The binder, a nanobody, covers a largely hydrophobic surface of the MmcQ/YjbR family DNA-binding protein from Pseudoclavibacter helvolus. This surface is formed by strands, neighbouring helices and the N-terminal loop, with acidic residues at its margins. All structures and outcomes described here are computed predictions, and none has been measured.

Target sequence: MALTPDERRLALTAGRLFGVMATKAGQESPHPLRAVPFEGGVAVFRAVRGGGMILVGDDESVMFRASSYTFDRALEEFSAGERTQVESFGRG

Starting nanobody sequence: QVQLQESGGGLVQAGGSLRLSCAVSGISVSTAFLYWYRQAPGKQRELVAIISPSGITYYADSAKGRFTISRDNTKNTVYLQMDNLKPEDTAVYYCNARRRRVDYWGQGTQVTVSS

Structure prediction before any mutation:
């Protein structure tokens, strides 16, 4: 299964943000990521228990949600305009 | 005019299989995001599966390993193959297409799984 070039670009943004969060938390383990396109963006999941998800819109805005959220609920919130400030991924 | 029509539901014994179809007109399934949802009596509608225009799929935890979403671009049809069915899969199943921020819904098809 191959992402389109645009979907890949959005997925790479999420991957970079997961990387920033891991570095801030002092974690070195890379975890597999899975990208799922949806109408309006791409959702990227860390394929581990408790890994969470980052949704990235076509406008490159982002939303992080913890693994306690279902994807369905995250899609609803993202569609309603919920976003995460990019600075919160990396700041202490 | 975009229309979605589900078929293939019915009564099936636990452990059995069904294949749902969603015939789409007015848009090409190759350019839209196609979703299967289900709604059991007294419950909220829940997402079951997604297929993207490029063919990337997603499954809810309740469906993983048992259900397969697919499409046939020549027939402009989306499918949900449901294997190893359980009574908790009993629901009305809906096909949904999303394109350019517009949702299109079918009328649903009943799936009933008896023990």
């Amino acid at each position: 299964m191959a992402l389109t070039p645009d979907e890949r670009r959005l997925a790479l943004t999420a991957g970079r943000l997961f990387g920033v969060m891991a570095t801030k938390a002092g974690q070195e383990s890379p975890h597999p990521l899975r990208a799922v396109p949806f109408e309006g963006g791409v959702a990227v999941f860390r394929a581990v228990r408790g890994g969470g998800m980052i949704l990235v819109g076509d406008d490159e805005s982002v939303m992080f949600r913890a693994s306690s959220y279902t994807f369905d609920r995250a899609l609803e919130e993202f569609s309603a305009g919920e976003r995460t400030q990019v600075e919160s991924f990396g700041r202490g | 005019q975009v229309q979605l029509q589900e078929s293939g539901g019915g009564l099936v014994q636990a452990g059995g299989s069904l294949r749902l179809s969603c015939a789409v007109s007015g848009i090409s399934v190759s350019t839209a995001f196609l979703y299967w949802y289900r709604q059991a009596p007294g419950k909220q509608r829940e997402l079951v599966a997604i297929i993207s225009p490029s063919g990337i799929t997603y499954y809810a935890d309740s469906a993983k390993g048992r259900f397969t979403i697919s499409r046939d671009n020549t027939k402009n049809t989306v499918y949900l193959q449901m294997d190893n069915l359980k009574p908790e899969d009993t629901a009305v199943y809906y096909c949904n297409a999303r394109r350019r921020r517009v949702d299109y819904w079918g009328q649903g098809t009943q799936v009933t799984v008896s023990s």

Numbering is sequential along each chain and follows no antibody scheme. Initially, binder F33 in CDR1 lies across target P37, F38 and E39. In CDR2, binder S52 and I56 also meet target P37, while binder I50 and Y58 rest against target F71. Binder Y35 and the CDR3 arginines R98, R100 and R101 gather around target E39. Every substitution is made in the binder, and each variant is compared with the parent sequence, the best design up to that point.

R to W at position 100 is predicted to weaken binding greatly. The arginine hydrogen-bonds to target E39 through its backbone, and the variant cannot be placed reliably on the target. Tryptophan could supply the same backbone, so its bulk or the loss of positive charge near the glutamate is the likelier cause.

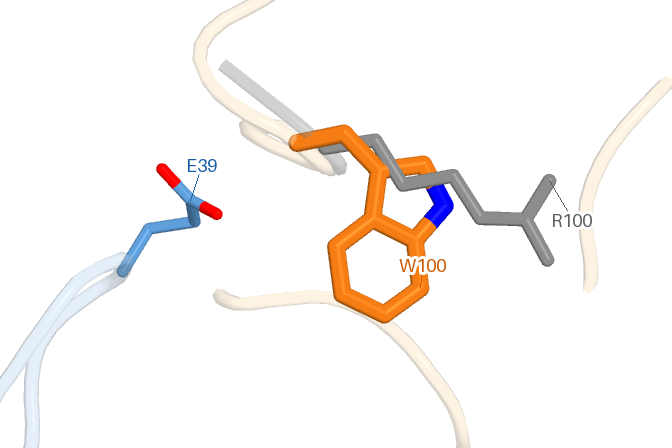
R to W at position 100 near target E39, with the variant overlaid on the parent pose, the old side chain gray, the new one orange and the target blue. These views use one predicted model apiece and draw its polar contacts as dashes; only those that persist from model to model count as bonds in the text.

With Y to I at position 35, the design ranks far lower. Tyrosine hydrogen-bonds to the backbone of target E39, which a short, nonpolar isoleucine side chain cannot do, and no dependable complex emerges.

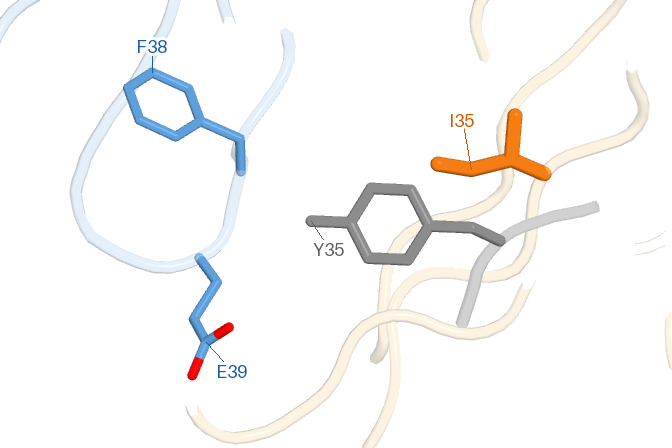
Y to I at position 35, beside target F38 and E39.

Y to R at position 35 leaves predicted binding about the same. Arginine makes no consistent target contact, and in the framework, binder Y37 takes over from the L47 backbone in hydrogen-bonding to target D72. The bond from position 35 therefore appears dispensable, and a long polar residue may suit this site better than a branched hydrophobic one. The parent sequence is retained.

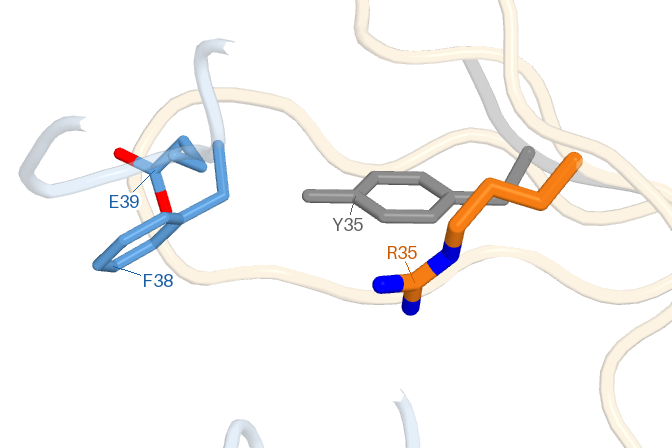
Y to R at position 35, beside target F38 and E39.

Combining F to Q at position 33, S to T at position 54 and Y to N at position 58 is predicted to impair binding severely. The binding mode becomes uncertain. Binder S54 only grazes the target, so the more plausible cause is the removal of aromatic rings from target P37 to E39 (position 33) and from target V36 and F71 (position 58).

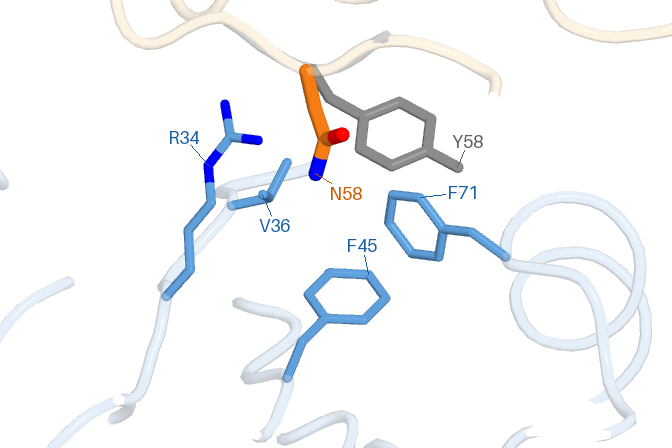
Y to N at position 58, overlaid on the parent pose, with target R34, V36, F45 and F71.

A variant with F to Y at position 33, G to A at position 55 and R to G at position 101 ranks higher. Binder Y33 preserves the ring's packing and adds a hydrogen bond to target E7, while binder A55 presses against target M1. Binder G101 keeps the backbone hydrogen bond to target E39, which needs no side chain. The contributions cannot be separated, and all three substitutions enter the parent sequence.

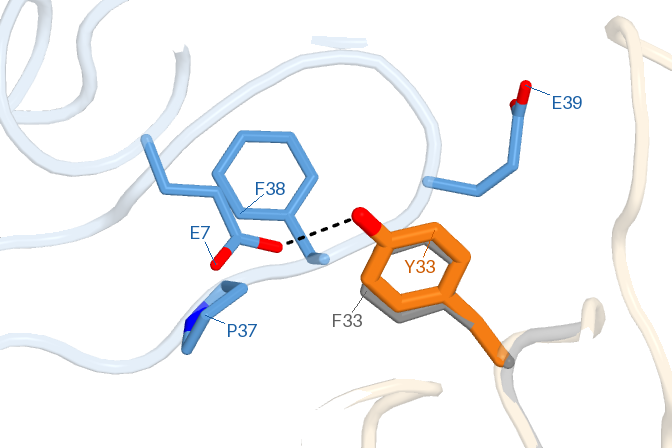
F to Y at position 33, with target E7, P37, F38 and E39.

S to T at position 54, A to V at position 55 and I to A at position 56 together are predicted to weaken binding sharply. In the parent sequence, these positions respectively hydrogen-bond to target E7, touch target M1 and cover target L3 and P37. The variant has no reliable placement, perhaps because alanine leaves a gap while the branched residues crowd the loop.

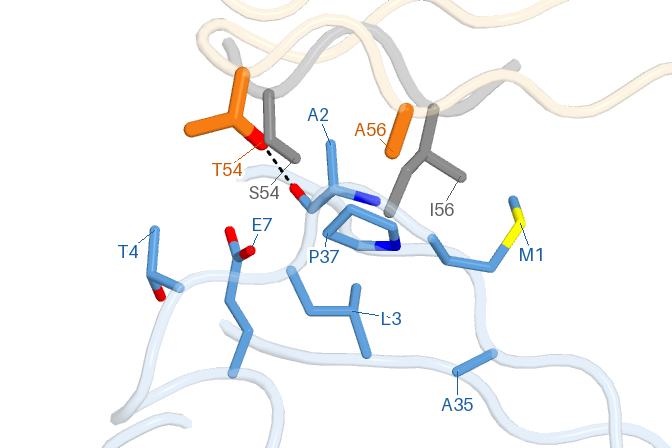
I to A at position 56 and S to T at position 54, near target M1, L3, E7 and P37.

The combination of Y to F at position 33, A to G at position 55 and I to T at position 56 ranks far lower. No well-defined complex is obtained. The first two substitutions restore residues that the starting interface accommodates, so suspicion falls on threonine, a smaller and more polar partner for target L3 and P37.

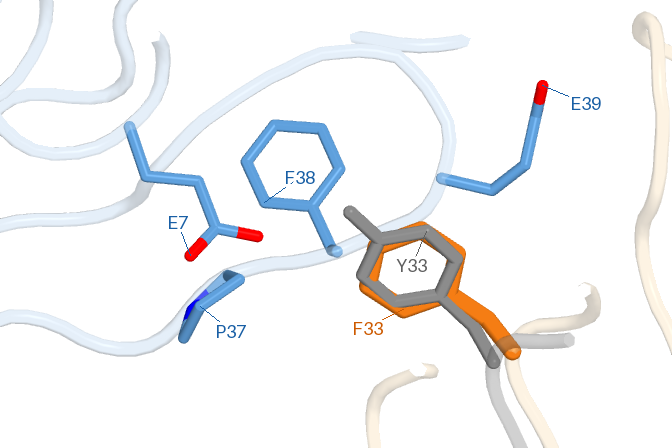
Y to F at position 33, with target E7, P37, F38 and E39.

Y to Q at position 33, with S to I at position 54 and R to Q at position 100, is predicted to impair binding greatly. It removes the ring over target P37 and F38, the hydroxyls that bond to target E7, and a positive charge near target E39. Any of these losses could matter, and the modelled complex is too uncertain to distinguish them.

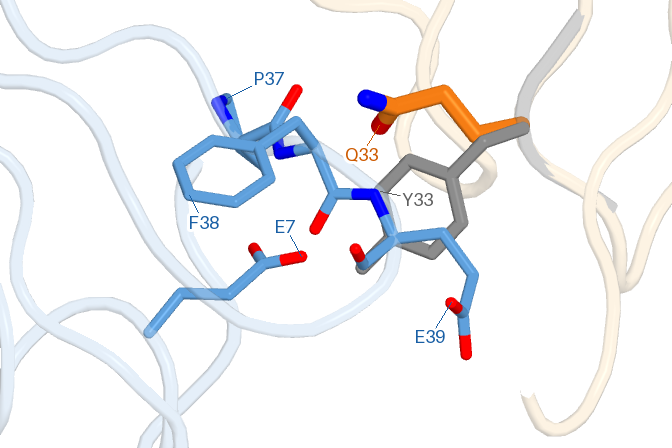
Y to Q at position 33, overlaid on the parent pose, with target E7 and P37 to E39.

L to M at position 34, I to L at position 50 and A to G at position 55 are jointly predicted to strengthen binding. Position 34 has no persistent target contact before or after, leucine meets target F71 as isoleucine does, and glycine gives up most of the contact with target M1. The contacts do not explain the gain, although they suggest that the methyl at position 55 is unnecessary. All three substitutions are carried forward.

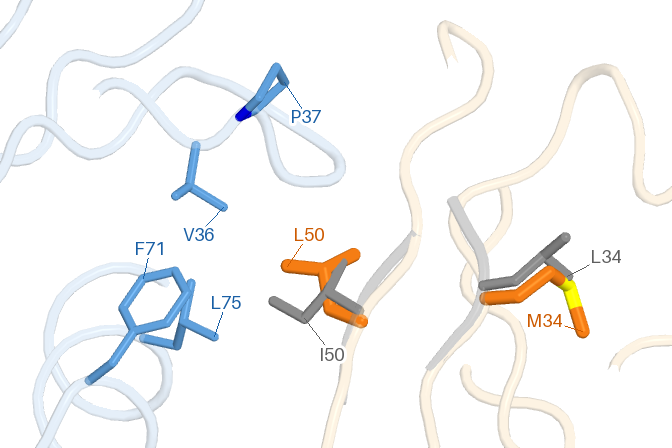
I to L at position 50 and L to M at position 34, with target V36, P37, F71 and L75.

With Y to R at position 33, I to L at position 56 and R to S at position 98, the design ranks far lower. Its position on the target is unresolved. A flexible, charged residue probably replaces the ring poorly over target P37 and F38, and serine lacks arginine's reach toward target E39. Leucine may also alter the fit against target M1, L3 and P37.

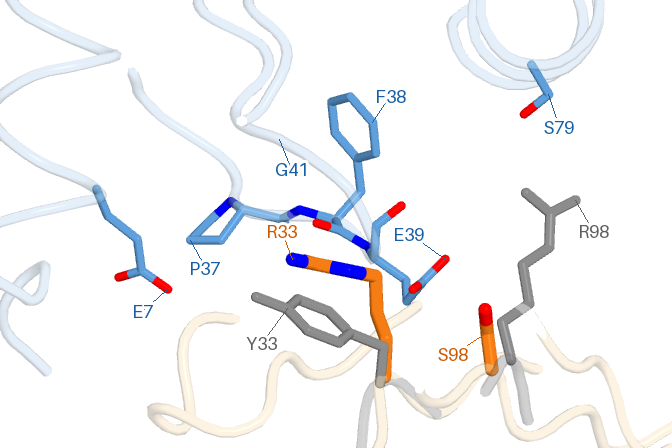
Y to R at position 33 and R to S at position 98, overlaid on the parent pose, near target P37, F38 and E39.

Introducing L to M at position 50, I to V at position 56 and T to W at position 57 is predicted to weaken binding. Methionine only brushes target F71, and valine keeps target P37 but loses M1 and L3. Tryptophan preserves the backbone hydrogen bond to target R34. Binder Y35 loses its bond to target E39, while new polar contacts appear, including a salt bridge from binder R98 to that glutamate. These apparently fail to offset the losses.

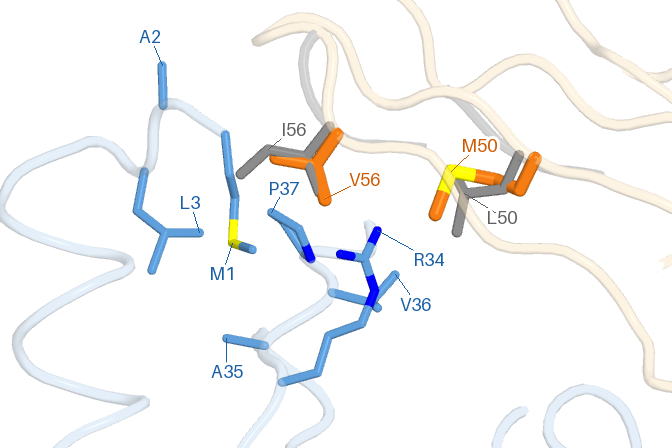
I to V at position 56 and L to M at position 50, near target M1, L3, V36 and P37.

A variant carrying Y to A at position 35, S to F at position 54 and Y to F at position 58 ranks far lower. It yields no trustworthy arrangement. Binder F58 retains a ring suited to target V36, F45 and F71, so truncation at position 35 or added bulk beside the target's N terminus seems more likely to be responsible.

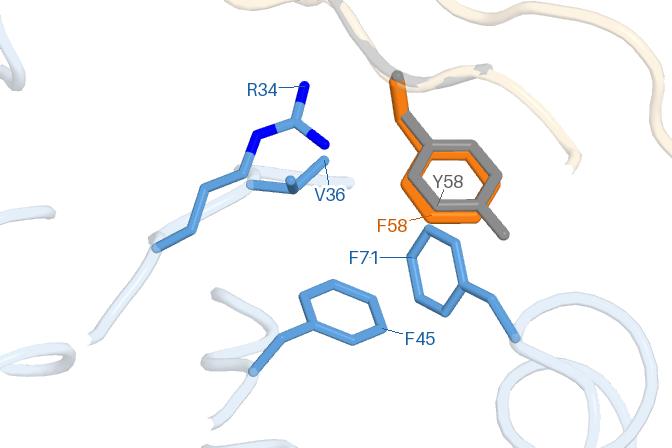
Y to F at position 58, overlaid on the parent pose, with target R34, V36, F45 and F71.

I to F at position 56, T to Y at position 57 and Y to T at position 58 are predicted to impair binding. Phenylalanine still covers target L3 and P37, but position 57 loses its backbone bond to target R34, and threonine reaches target V36 without F45 or F71. Binder Y35 and Y37 now meet target F71, binder Y35 switches its hydrogen bond to the target P37 backbone, and binder L47 leaves target D72. This rearrangement may reflect the missing ring at position 58.

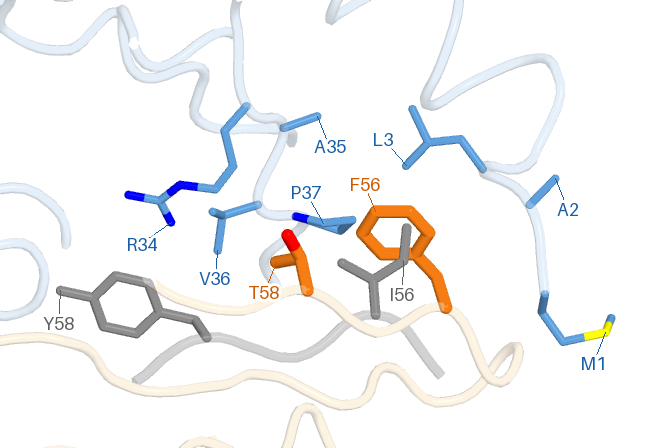
I to F at position 56 and Y to T at position 58, near target A2, L3, V36 and P37.

D to S at position 103 is predicted to improve binding. Neither residue contacts the target consistently, so the interface offers no direct explanation. Removing a negative charge might favor association with an acidic surface, or it might alter the conformation of CDR3. The substitution joins the parent sequence.

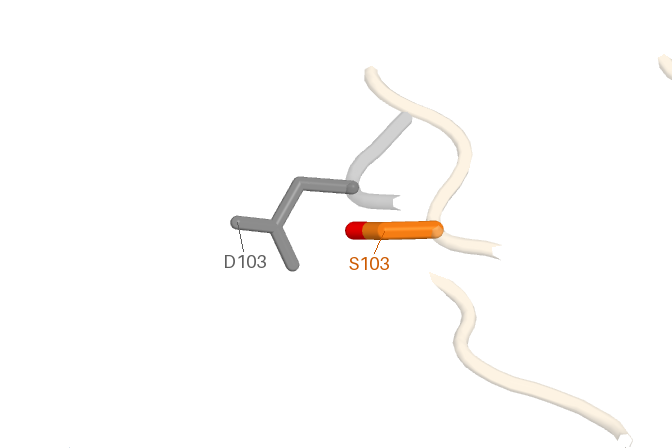
D to S at position 103, with no target residue near enough to be drawn.

Y to F at position 33, L to I at position 50 and I to V at position 56 give a variant that ranks lower. Phenylalanine keeps the packing on target P37 to E39, and isoleucine engages target F71, which leucine now touches only lightly in the parent sequence. Valine loses target L3, the clearest deficit, although its effect is not isolated.

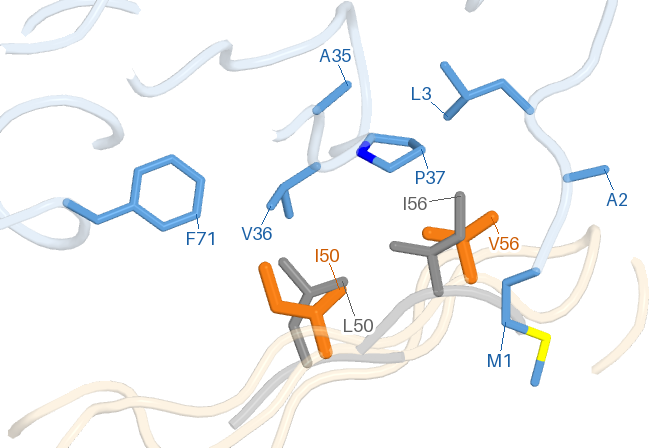
I to V at position 56 and L to I at position 50, near target M1, L3, P37 and F71.

Together, Y to W at position 33, Y to I at position 58 and R to F at position 98 are predicted to weaken binding greatly. No convincing complex forms in the model. Tryptophan may be too large over target P37 to E39, isoleucine may not span target V36, F45 and F71, and phenylalanine offers target E39 no complementary charge.

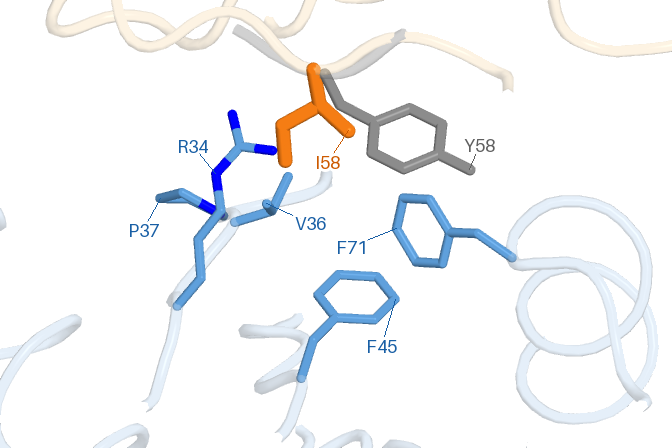
Y to I at position 58, overlaid on the parent pose, near target V36, F45 and F71.

With I to V at position 56, Y to W at position 58 and R to G at position 98, the ranking is essentially unchanged. Tryptophan covers target V36, F45 and F71 as tyrosine does. Valine retains only target P37, and glycine scarcely reaches target E39, to which binder R100 gains a backbone hydrogen bond. Gains and losses may cancel, and the parent sequence is kept.

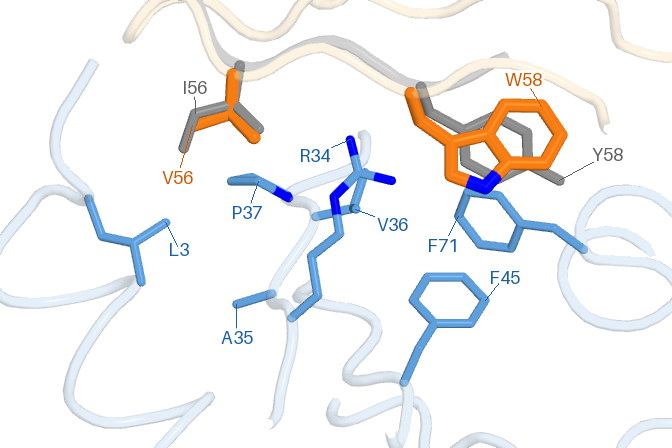
I to V at position 56 and Y to W at position 58, near target L3, V36, P37, F45 and F71.

S to I at position 52, R to K at position 98 and R to F at position 100 are predicted to impair binding severely. The nanobody shifts: position 52 leaves target P37, binder K98 bonds to target S79, and the binder F100 backbone bonds to target E39. Binder Y35 and L47 lose their hydrogen bonds, while framework Y37 and Q44 make new contacts. Isoleucine may not fit the space that serine occupies against target P37.

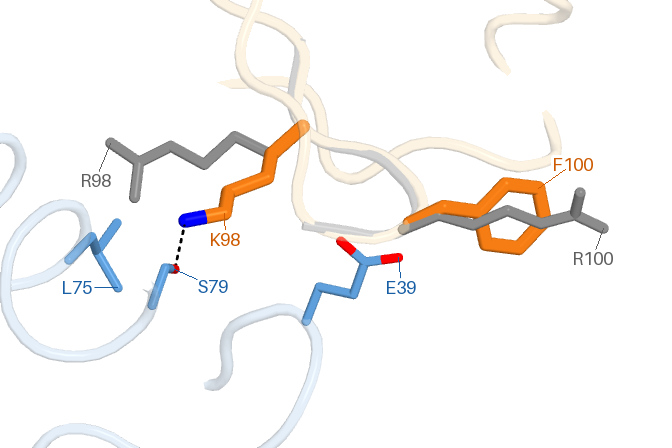
R to K at position 98 and R to F at position 100, with the parent binder overlaid on the new pose, near target E39, L75 and S79.

The best design overall carries F to Y at position 33, L to M at position 34, I to L at position 50, R to G at position 101 and D to S at position 103. It ranks far higher than the starting nanobody, and its interface is predicted with confidence.

Final nanobody sequence: QVQLQESGGGLVQAGGSLRLSCAVSGISVSTAYMYWYRQAPGKQRELVALISPSGITYYADSAKGRFTISRDNTKNTVYLQMDNLKPEDTAVYYCNARRRGVSYWGQGTQVTVSS

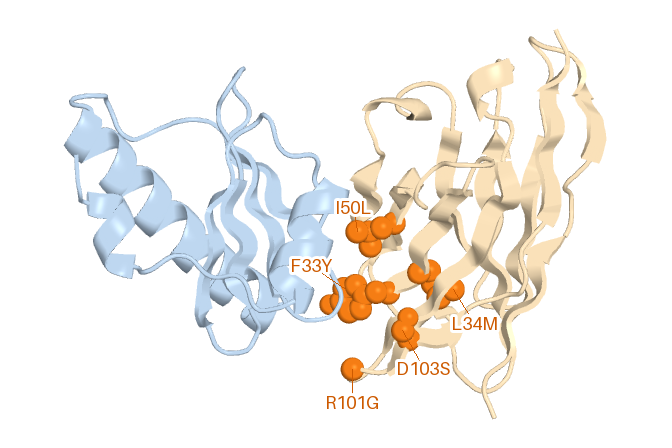
The final complex, with the target pale blue, the binder pale orange and the side chains that differ from the start shown as orange spheres.

The predictions favor a binder that covers the target's hydrophobic strand surface with closely fitting side chains. Binder position 33 favors tyrosine over target P37 to E39, although its hydrogen bond to target E7 does not persist in the final design. Position 58 favors an aromatic ring across target V36, F45 and F71, with tyrosine retained and tryptophan apparently tolerated. Position 56 favors isoleucine, which spans target M1, L3 and P37, and small residues appear to suit positions 52 and 54.

Around this core, binder Y35, R98 and the G101 backbone engage target E39, while the binder L47 and T57 backbones bond to target D72 and R34, respectively. Serine is preferred to aspartate at position 103 despite making no steady contact. The predictions disfavor isoleucine at position 35 and tryptophan at position 100. On the less direct evidence of combined substitutions, they also disfavor nonaromatic residues at positions 33 and 58, alanine or threonine at position 56, and added bulk at positions 52 and 54.